A lone tyrosine is the only aromatic residue in this site on a plasmid stabilization system protein from Gammaproteobacteria. It lies on a strand beside a helical surface rich in arginine. Our 91-residue minibinder meets the site with its first two helices.

Target sequence: MKLRYTPTAVRDLLRLRRFTAKNNPLAAQKASQQLRKNIQHLLGHPELGSGRSELGDVRELIAREYIIRYKMAEQEIVILNIWHEKEDR

Starting binder: SEEEEEMKLKVKSLIELQDKIYQLFEKMVDKAEEEEEDEDIEDLISDIAQLLFAIEELIEPMIDGKKPTEKSAQKVEKKLEFVQDLIDENQ

Predicted structure:
Amino acid sequence: MKLRYTPTAVRDLLRLRRFTAKNNPLAAQKASQQLRKNIQHLLGHPELGSGRSELGDVRELIAREYIIRYKMAEQEIVILNIWHEKEDR
Amino acid sequence: SEEEEEMKLKVKSLIELQDKIYQLFEKMVDKAEEEEEDEDIEDLISDIAQLLFAIEELIEPMIDGKKPTEKSAQKVEKKLEFVQDLIDENQ
């Protein structure tokens, strides 16, 4: 199982990191590490996310304060979007 | 202690490296969108994201004053070499 990111997902990562890093770089590092661990957990348990009806293979995992939107392909998990639960989608 | 201060400096240096990689990544995505090169860009974007997360994995124990694992250090070293080649080719 391989992990892949769309350009949109990585722009989301940049946005999230810049917001928190401006105030406290160490806190931003810890938040990013928690997000990474949640994403890596999907490699072992791709079924953890919910929601799929209107969006086909698209699922969303709520991981603490973050929502991770991803899809499952045969040998890949593709991260589509990442946002903070308090953000507008 | 001397070891704690040395490790704290290494963590700071790795965080600064992450910031530089994020800046380069932003330029590369902007360039790829402008030039419509879609085949290699997704792989490059994924490789850069994996490098950034590999650096986070390396830093994680160091924040608590623990030694990084050899596996995590080798992972960062290997991915950084690969990404550096791609960065040189796309500048």

Every structure here is a prediction, and every effect on binding is computed from those structures, not measured. Each variant is compared with the working design, the best one so far.

## Arginine at position 56

Problem: Binder Glu56, on helix 2, hydrogen-bonds to target Ser32 and rests against Ser32 and Gln33. Is arginine in place of Glu56 predicted to strengthen or weaken binding?

Solution: It is predicted to weaken it greatly, and no reliable complex emerges. A long cation probably suits this spot poorly, with target Arg36 nearby.

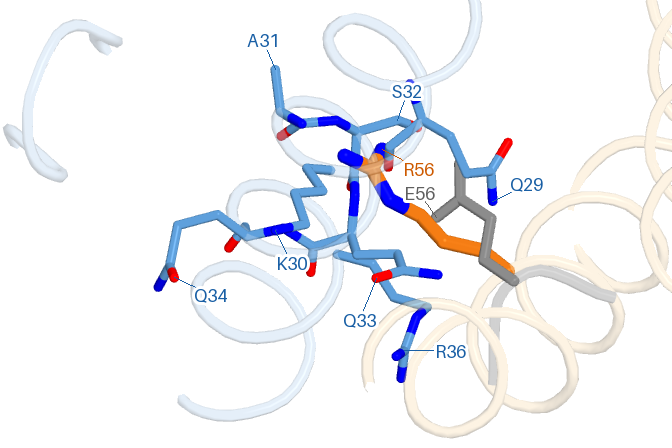
Arginine in place of Glu56, overlaid on the earlier pose near target Ser32, Gln33 and Arg36, with the old side chain gray, the new one orange and target residues blue. Throughout, dashed lines are the polar contacts of just the one model drawn; the description keeps to bonds found in a majority of the models.

## Tyrosine at position 19

Problem: Binder Asp19, on helix 1, forms a salt bridge with target Arg17. Is tyrosine in place of Asp19 worth it?

Solution: Probably not; binding is predicted to fall. The binder's placement becomes uncertain. Tyrosine can stack against arginine, but that apparently cannot replace the charge pair.

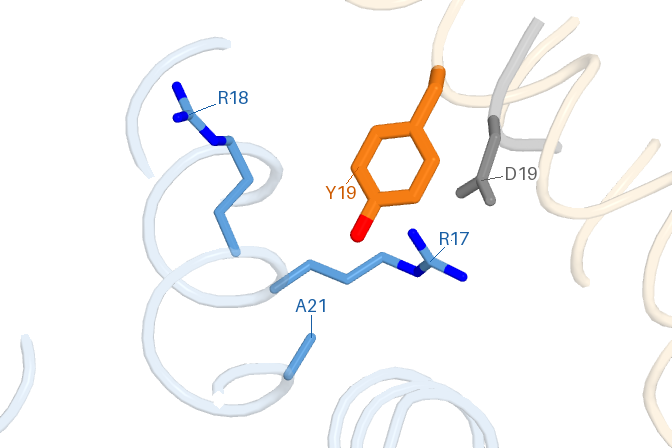
Tyrosine in place of Asp19, with target Arg17, Arg18 and Ala21.

## Lysine at position 60

Problem: Binder Glu60, on helix 2, leans on target Gln33 and forms salt bridges with Arg36 and Lys37. With lysine in place of Glu60, which way does predicted binding move?

Solution: Steeply downward, with no dependable pose. Reversing the charge likely turns attraction to both basic neighbors into repulsion.

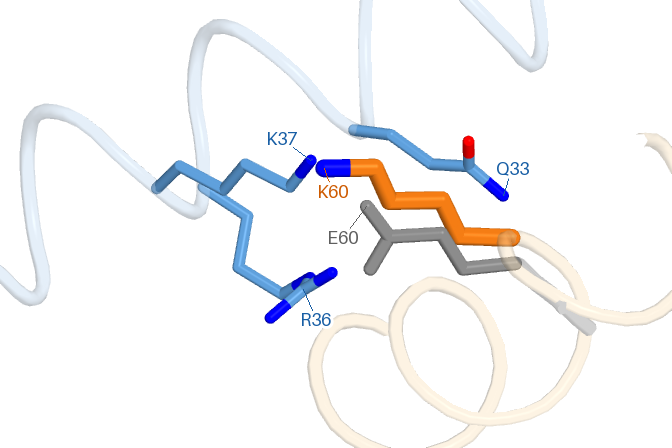
Lysine in place of Glu60, overlaid on the earlier pose beside target Gln33, Arg36 and Lys37.

## Tyrosine at position 57

Problem: Binder Glu57, on helix 2, lies against target Arg36 without a salt bridge. What is the verdict on tyrosine in place of Glu57?

Solution: Unfavorable: weaker predicted binding. The model finds no convincing arrangement. Perhaps a rigid ring fits beside Arg36 less easily than a flexible chain.

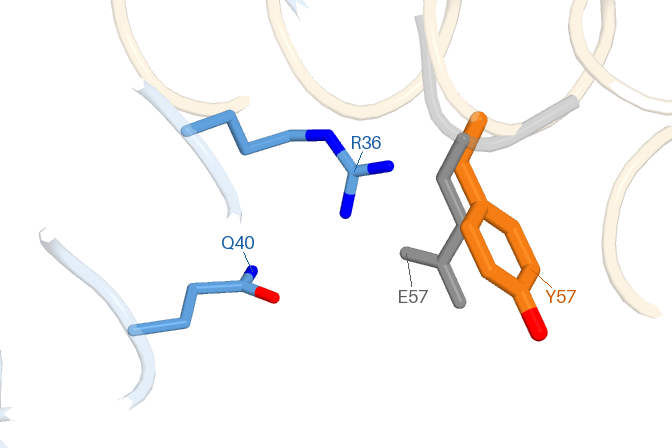
Tyrosine in place of Glu57, with target Arg36 and Gln40.

## Glutamate at position 18

Problem: Binder Gln18, on helix 1, only grazes target Arg17 and Gln29. How should glutamate in place of Gln18 affect complex formation?

Solution: Complex formation is predicted to be disfavored, and the pose is uncertain. An acid near arginine sounds attractive, and the faint original contacts do not explain the loss.

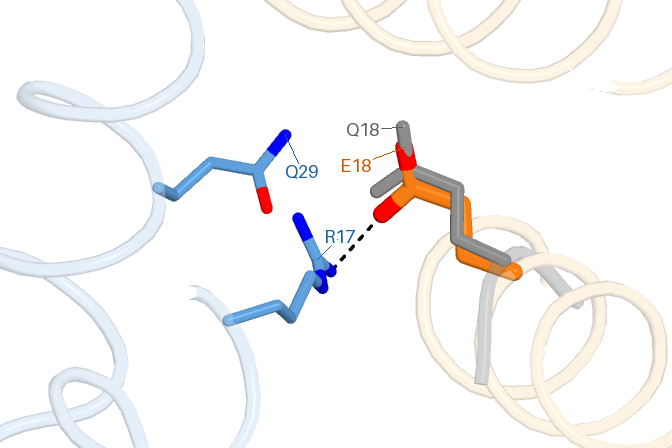
Glutamate in place of Gln18, with target Arg17 and Gln29.

## Lysine at position 26

Problem: Binder Glu26, on helix 1, makes a salt bridge with target Arg18. Is lysine in place of Glu26 predicted to strengthen or weaken binding?

Solution: It is predicted to weaken it, leaving no trustworthy pose. The likely cause is a positive charge facing Arg18 where its acidic partner used to be.

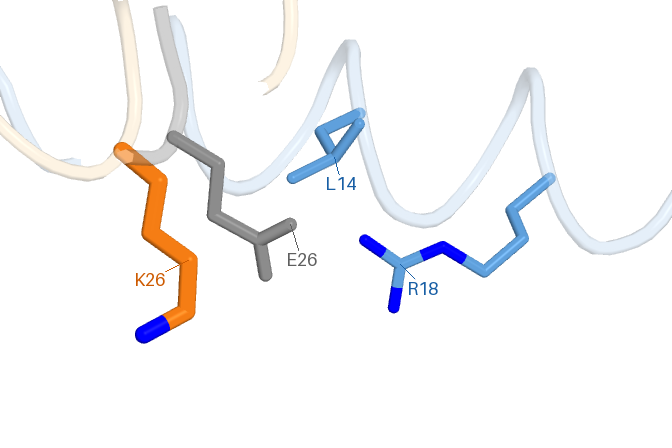
Lysine in place of Glu26, with target Leu14 and Arg18.

## Valine at 19, leucine at 30

Problem: On helix 1, binder Asp19 pairs with target Arg17, and binder Asp30 with target Arg11. Are valine in place of Asp19 and leucine in place of Asp30 worth making together?

Solution: Probably not; a drop in binding is expected. The complex cannot be modelled with confidence. Neither hydrophobic side chain can keep a salt bridge, a plausible cause, though their shares of the loss are unknown.

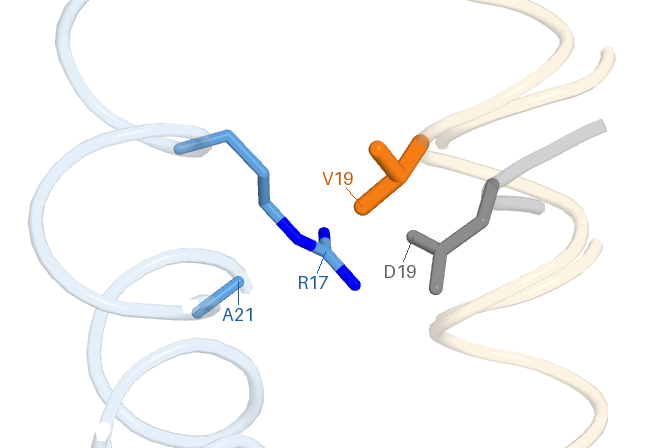
Valine in place of Asp19, with target Arg17 and Ala21.

## Arginine at position 57

Problem: The working design still has Glu57 resting on target Arg36. With arginine in place of Glu57, which way does predicted binding move?

Solution: Neither way to speak of, so glutamate stays. Binder Arg57 still lies against Arg36, despite their like charges. Binder Glu56 gains contact with Arg36 and loses its hydrogen bond to target Ser32. Position 57 may depend more on a long, flexible side chain than on charge.

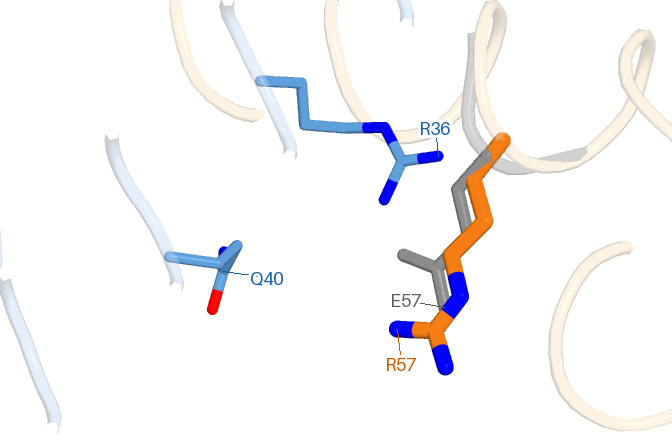
Arginine in place of Glu57, with target Arg36 and Gln40.

## Methionine at position 18

Problem: Binder Gln18 sits at the fringe of the interface, brushing target Arg17 and Gln29. What is the verdict on methionine in place of Gln18?

Solution: Very unfavorable: much weaker predicted binding, without a credible pose. Both replacements remove glutamine's amide, which may matter, but the contacts offer no clear explanation.

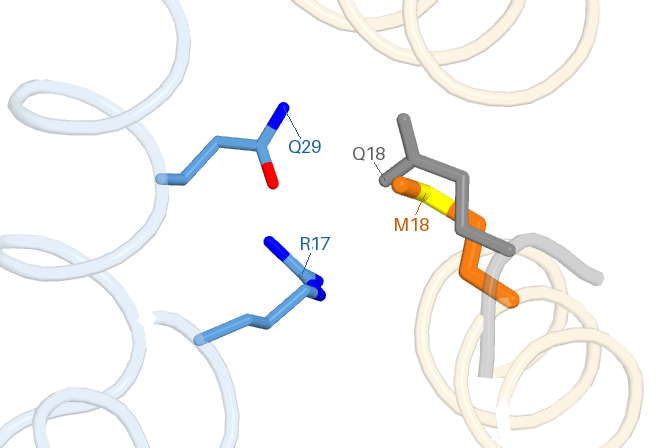
Methionine in place of Gln18, with target Arg17 and Gln29.

## Tyrosine at position 56

Problem: Binder Glu56 touches target Gln33 and accepts a hydrogen bond from Ser32. How should tyrosine in place of Glu56 affect complex formation?

Solution: Complex formation is predicted to be strongly disfavored, and the binder finds no settled position. Tyrosine is neutral, so repulsion alone cannot explain both results here. Losing the carboxylate, adding bulk, or both could.

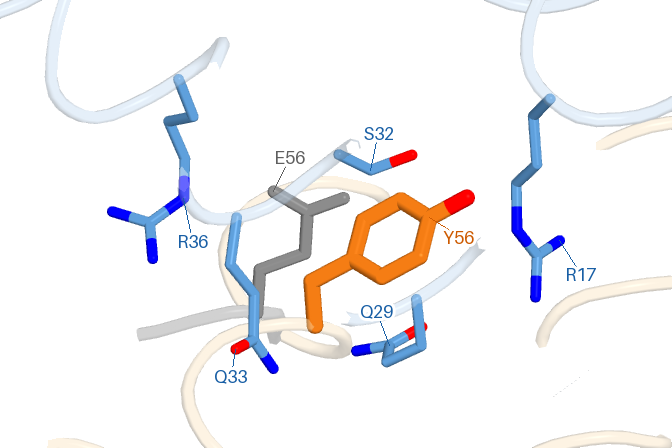
Tyrosine in place of Glu56, with target Arg17, Gln29, Ser32, Gln33 and Arg36.

## Histidine at position 50

Problem: Binder Gln50, on helix 2, hydrogen-bonds to the backbone of Leu3 in the target's strand. Is histidine in place of Gln50 predicted to strengthen or weaken binding?

Solution: It is predicted to strengthen it. His50 keeps the backbone bond and also nestles against target Leu3 and Tyr5. Its ring seems to add packing surface while preserving the polar contact. This variant becomes the working design.

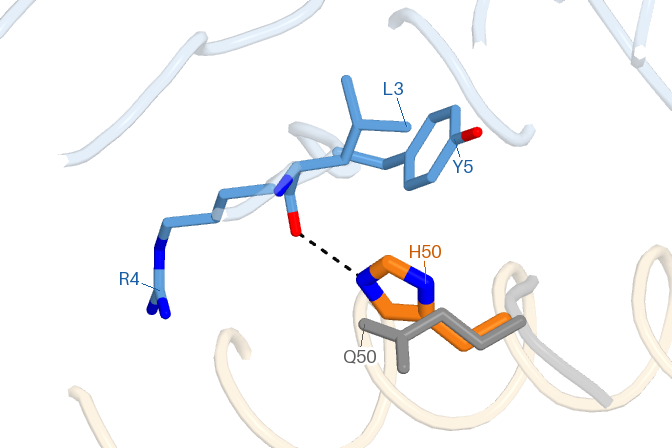
Histidine in place of Gln50, with target Leu3, Arg4 and Tyr5.

## Valine at position 57

Problem: In the new working design, Glu57 still touches target Arg36. Is valine in place of Glu57 worth it?

Solution: Probably not; predicted binding declines. Val57 reaches Arg36, but binder Phe53 loses contact with target Ile39. A short, branched residue, less suited to a helix, may disturb the neighboring packing.

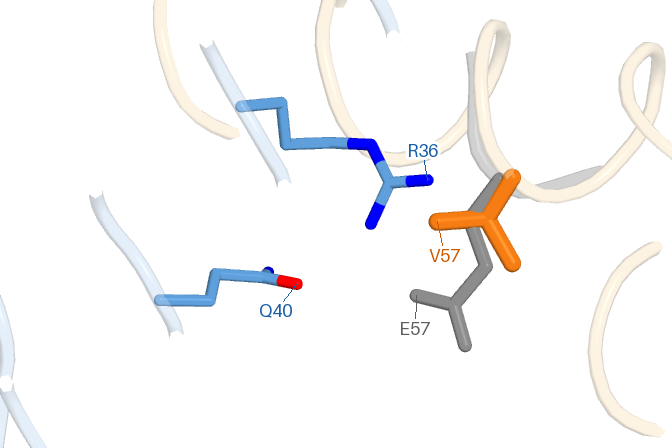
Valine in place of Glu57, with target Arg36 and Gln40.

## Threonine at 53, lysine at 56

Problem: Binder Phe53, on helix 2, fits among target Tyr5, Leu13, Arg36 and Ile39. Binder Glu56 hydrogen-bonds to Ser32 and now forms a salt bridge with Arg36. With threonine in place of Phe53 and lysine in place of Glu56, which way does predicted binding move?

Solution: Sharply downward, and no reliable pose remains. Threonine probably leaves a largely hydrophobic hollow unfilled, while lysine brings like charge toward Arg36. Either could account for the loss.

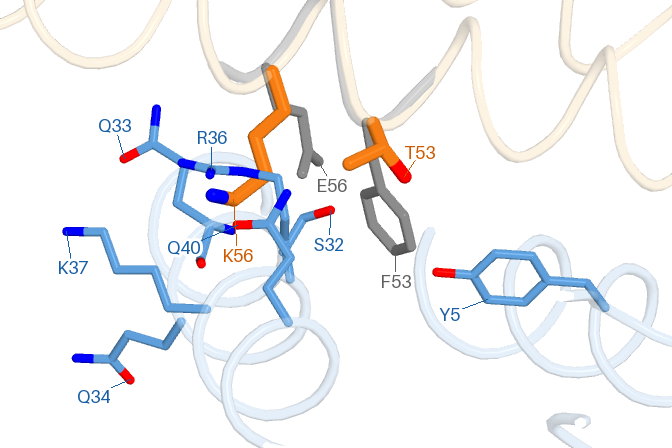
Threonine in place of Phe53 and lysine in place of Glu56, overlaid on the earlier pose near target Tyr5, Ser32 and Arg36.

## Arginine at 42, asparagine at 46

Problem: On helix 2, binder Glu42 now rests on target Pro7, and binder Ser46 hydrogen-bonds to the backbone of target Tyr5. What is the verdict on arginine in place of Glu42 with asparagine in place of Ser46?

Solution: Favorable: stronger predicted binding, and both changes carry forward. Arg42 stays on Pro7, while Asn46 keeps the backbone bond and also touches target Arg4. Binder Val29 gains target Val10, though His50 loses Tyr5 and Glu56 loses its bond to Ser32. A closer fit along the strand may help, but neither change can be credited alone.

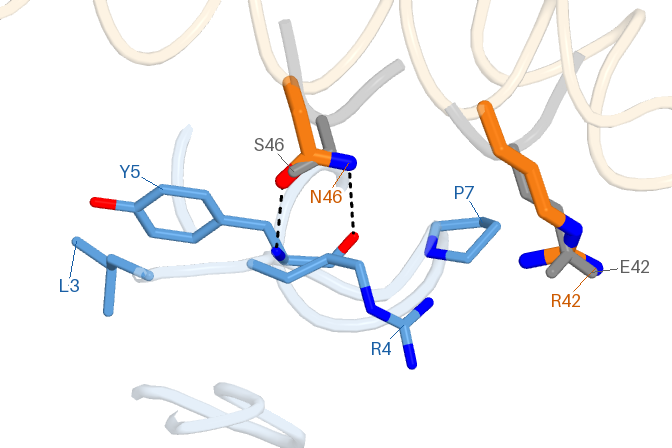
Arginine in place of Glu42 and asparagine in place of Ser46, with target Leu3, Arg4, Tyr5 and Pro7.

## Methionine at 45, aspartate at 57

Problem: On helix 2, binder Ile45 contacts target Val10, and binder Glu57 contacts target Arg36. How should methionine in place of Ile45 with aspartate in place of Glu57 affect complex formation?

Solution: Complex formation is predicted to be disfavored. Asp57 gains a salt bridge with Arg36 and a hydrogen bond to target Gln33, while Met45 trades Val10 for Pro7. Binder Tyr22, Phe25 and Ala49 find new contacts, but Asp19 and Tyr22 lose target Arg17, and Val29 loses Val10. These losses may outweigh the gains, and either change could be responsible.

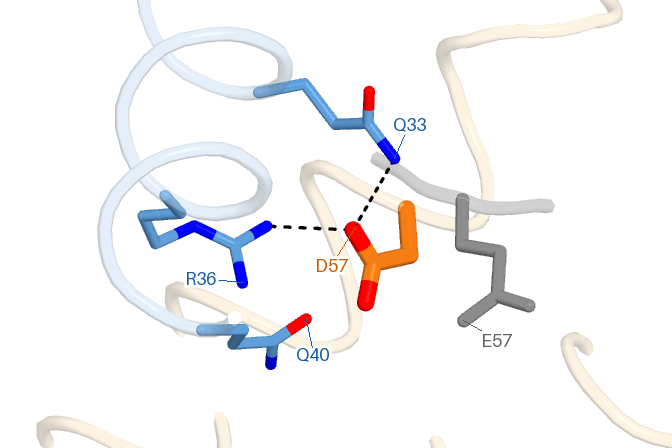
Aspartate in place of Glu57, with target Gln33, Arg36 and Gln40.

## Leucine at position 48

Problem: Binder Ile48, on helix 2, makes no consistent contact with the target. Is leucine in place of Ile48 predicted to strengthen or weaken binding?

Solution: It is predicted to strengthen it greatly, and the change is kept. Leu48 also stays off the target. However, binder Glu33 gains contact with target Pro7 and a hydrogen bond to Thr8, and His50 regains Tyr5, while binder Ile63 leaves target Leu26. The effect looks indirect: leucine favors helices and may adjust how the binder's own helices pack.

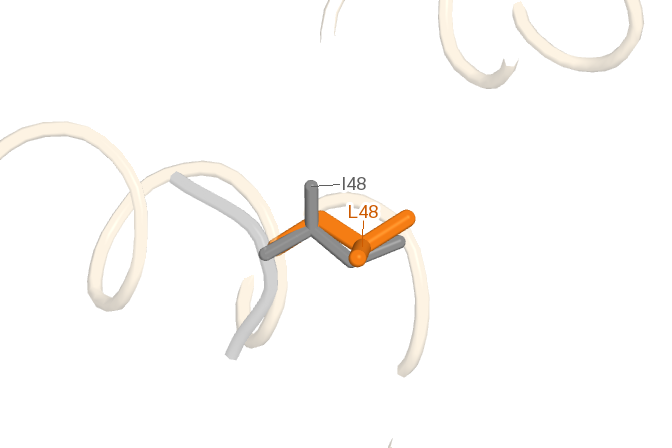
Leucine in place of Ile48, with no target residue near enough to draw.

## What the target asks of a binder

The best design overall carries Arg42, Asn46, Leu48 and His50. Its modelled interface is confident, and its predicted binding is far better than the starting binder's.

Final binder: SEEEEEMKLKVKSLIELQDKIYQLFEKMVDKAEEEEEDEDIRDLINDLAHLLFAIEELIEPMIDGKKPTEKSAQKVEKKLEFVQDLIDENQ

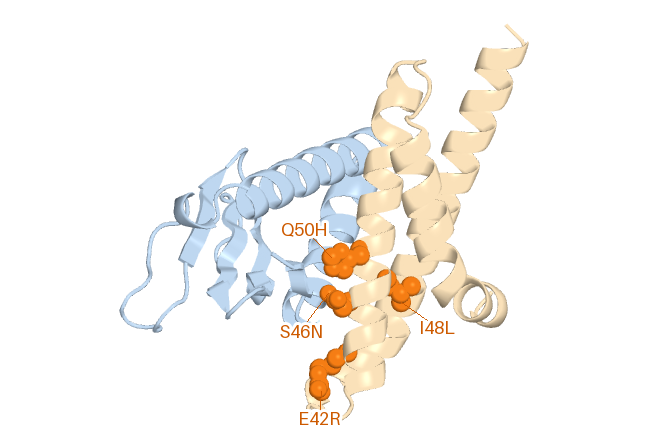
The final complex, with the target pale blue, the binder pale orange and the changed side chains as orange spheres.

The predictions favor a hydrophobic center bordered by acids. Binder Phe53 sits among target Tyr5, Leu13, Leu35, Arg36 and Ile39, while Tyr22, Phe25 and Ile45 cover the patch formed by target Val10, Leu13 and Leu14. These roles rest mainly on modelled contacts, since none of these residues was changed alone.

Around them, binder Asp19 pairs with target Arg17, Glu26 with Arg18, Asp30 and Glu33 with Arg11, Asp43 with Arg4, Glu56 with Arg36, and Glu60 with Arg36 and Lys37. Along the strand, the models favor side chains that both hydrogen-bond to the backbone and pack, as His50 and Asn46 do. Behind the interface, they prefer leucine to isoleucine at 48.

The predictions argue against positive charges at binder positions 26, 56 and 60, tyrosine at 19 or 56, and glutamate or methionine at 18. Position 57 accepts long glutamate or arginine, but fares worse with tyrosine or valine.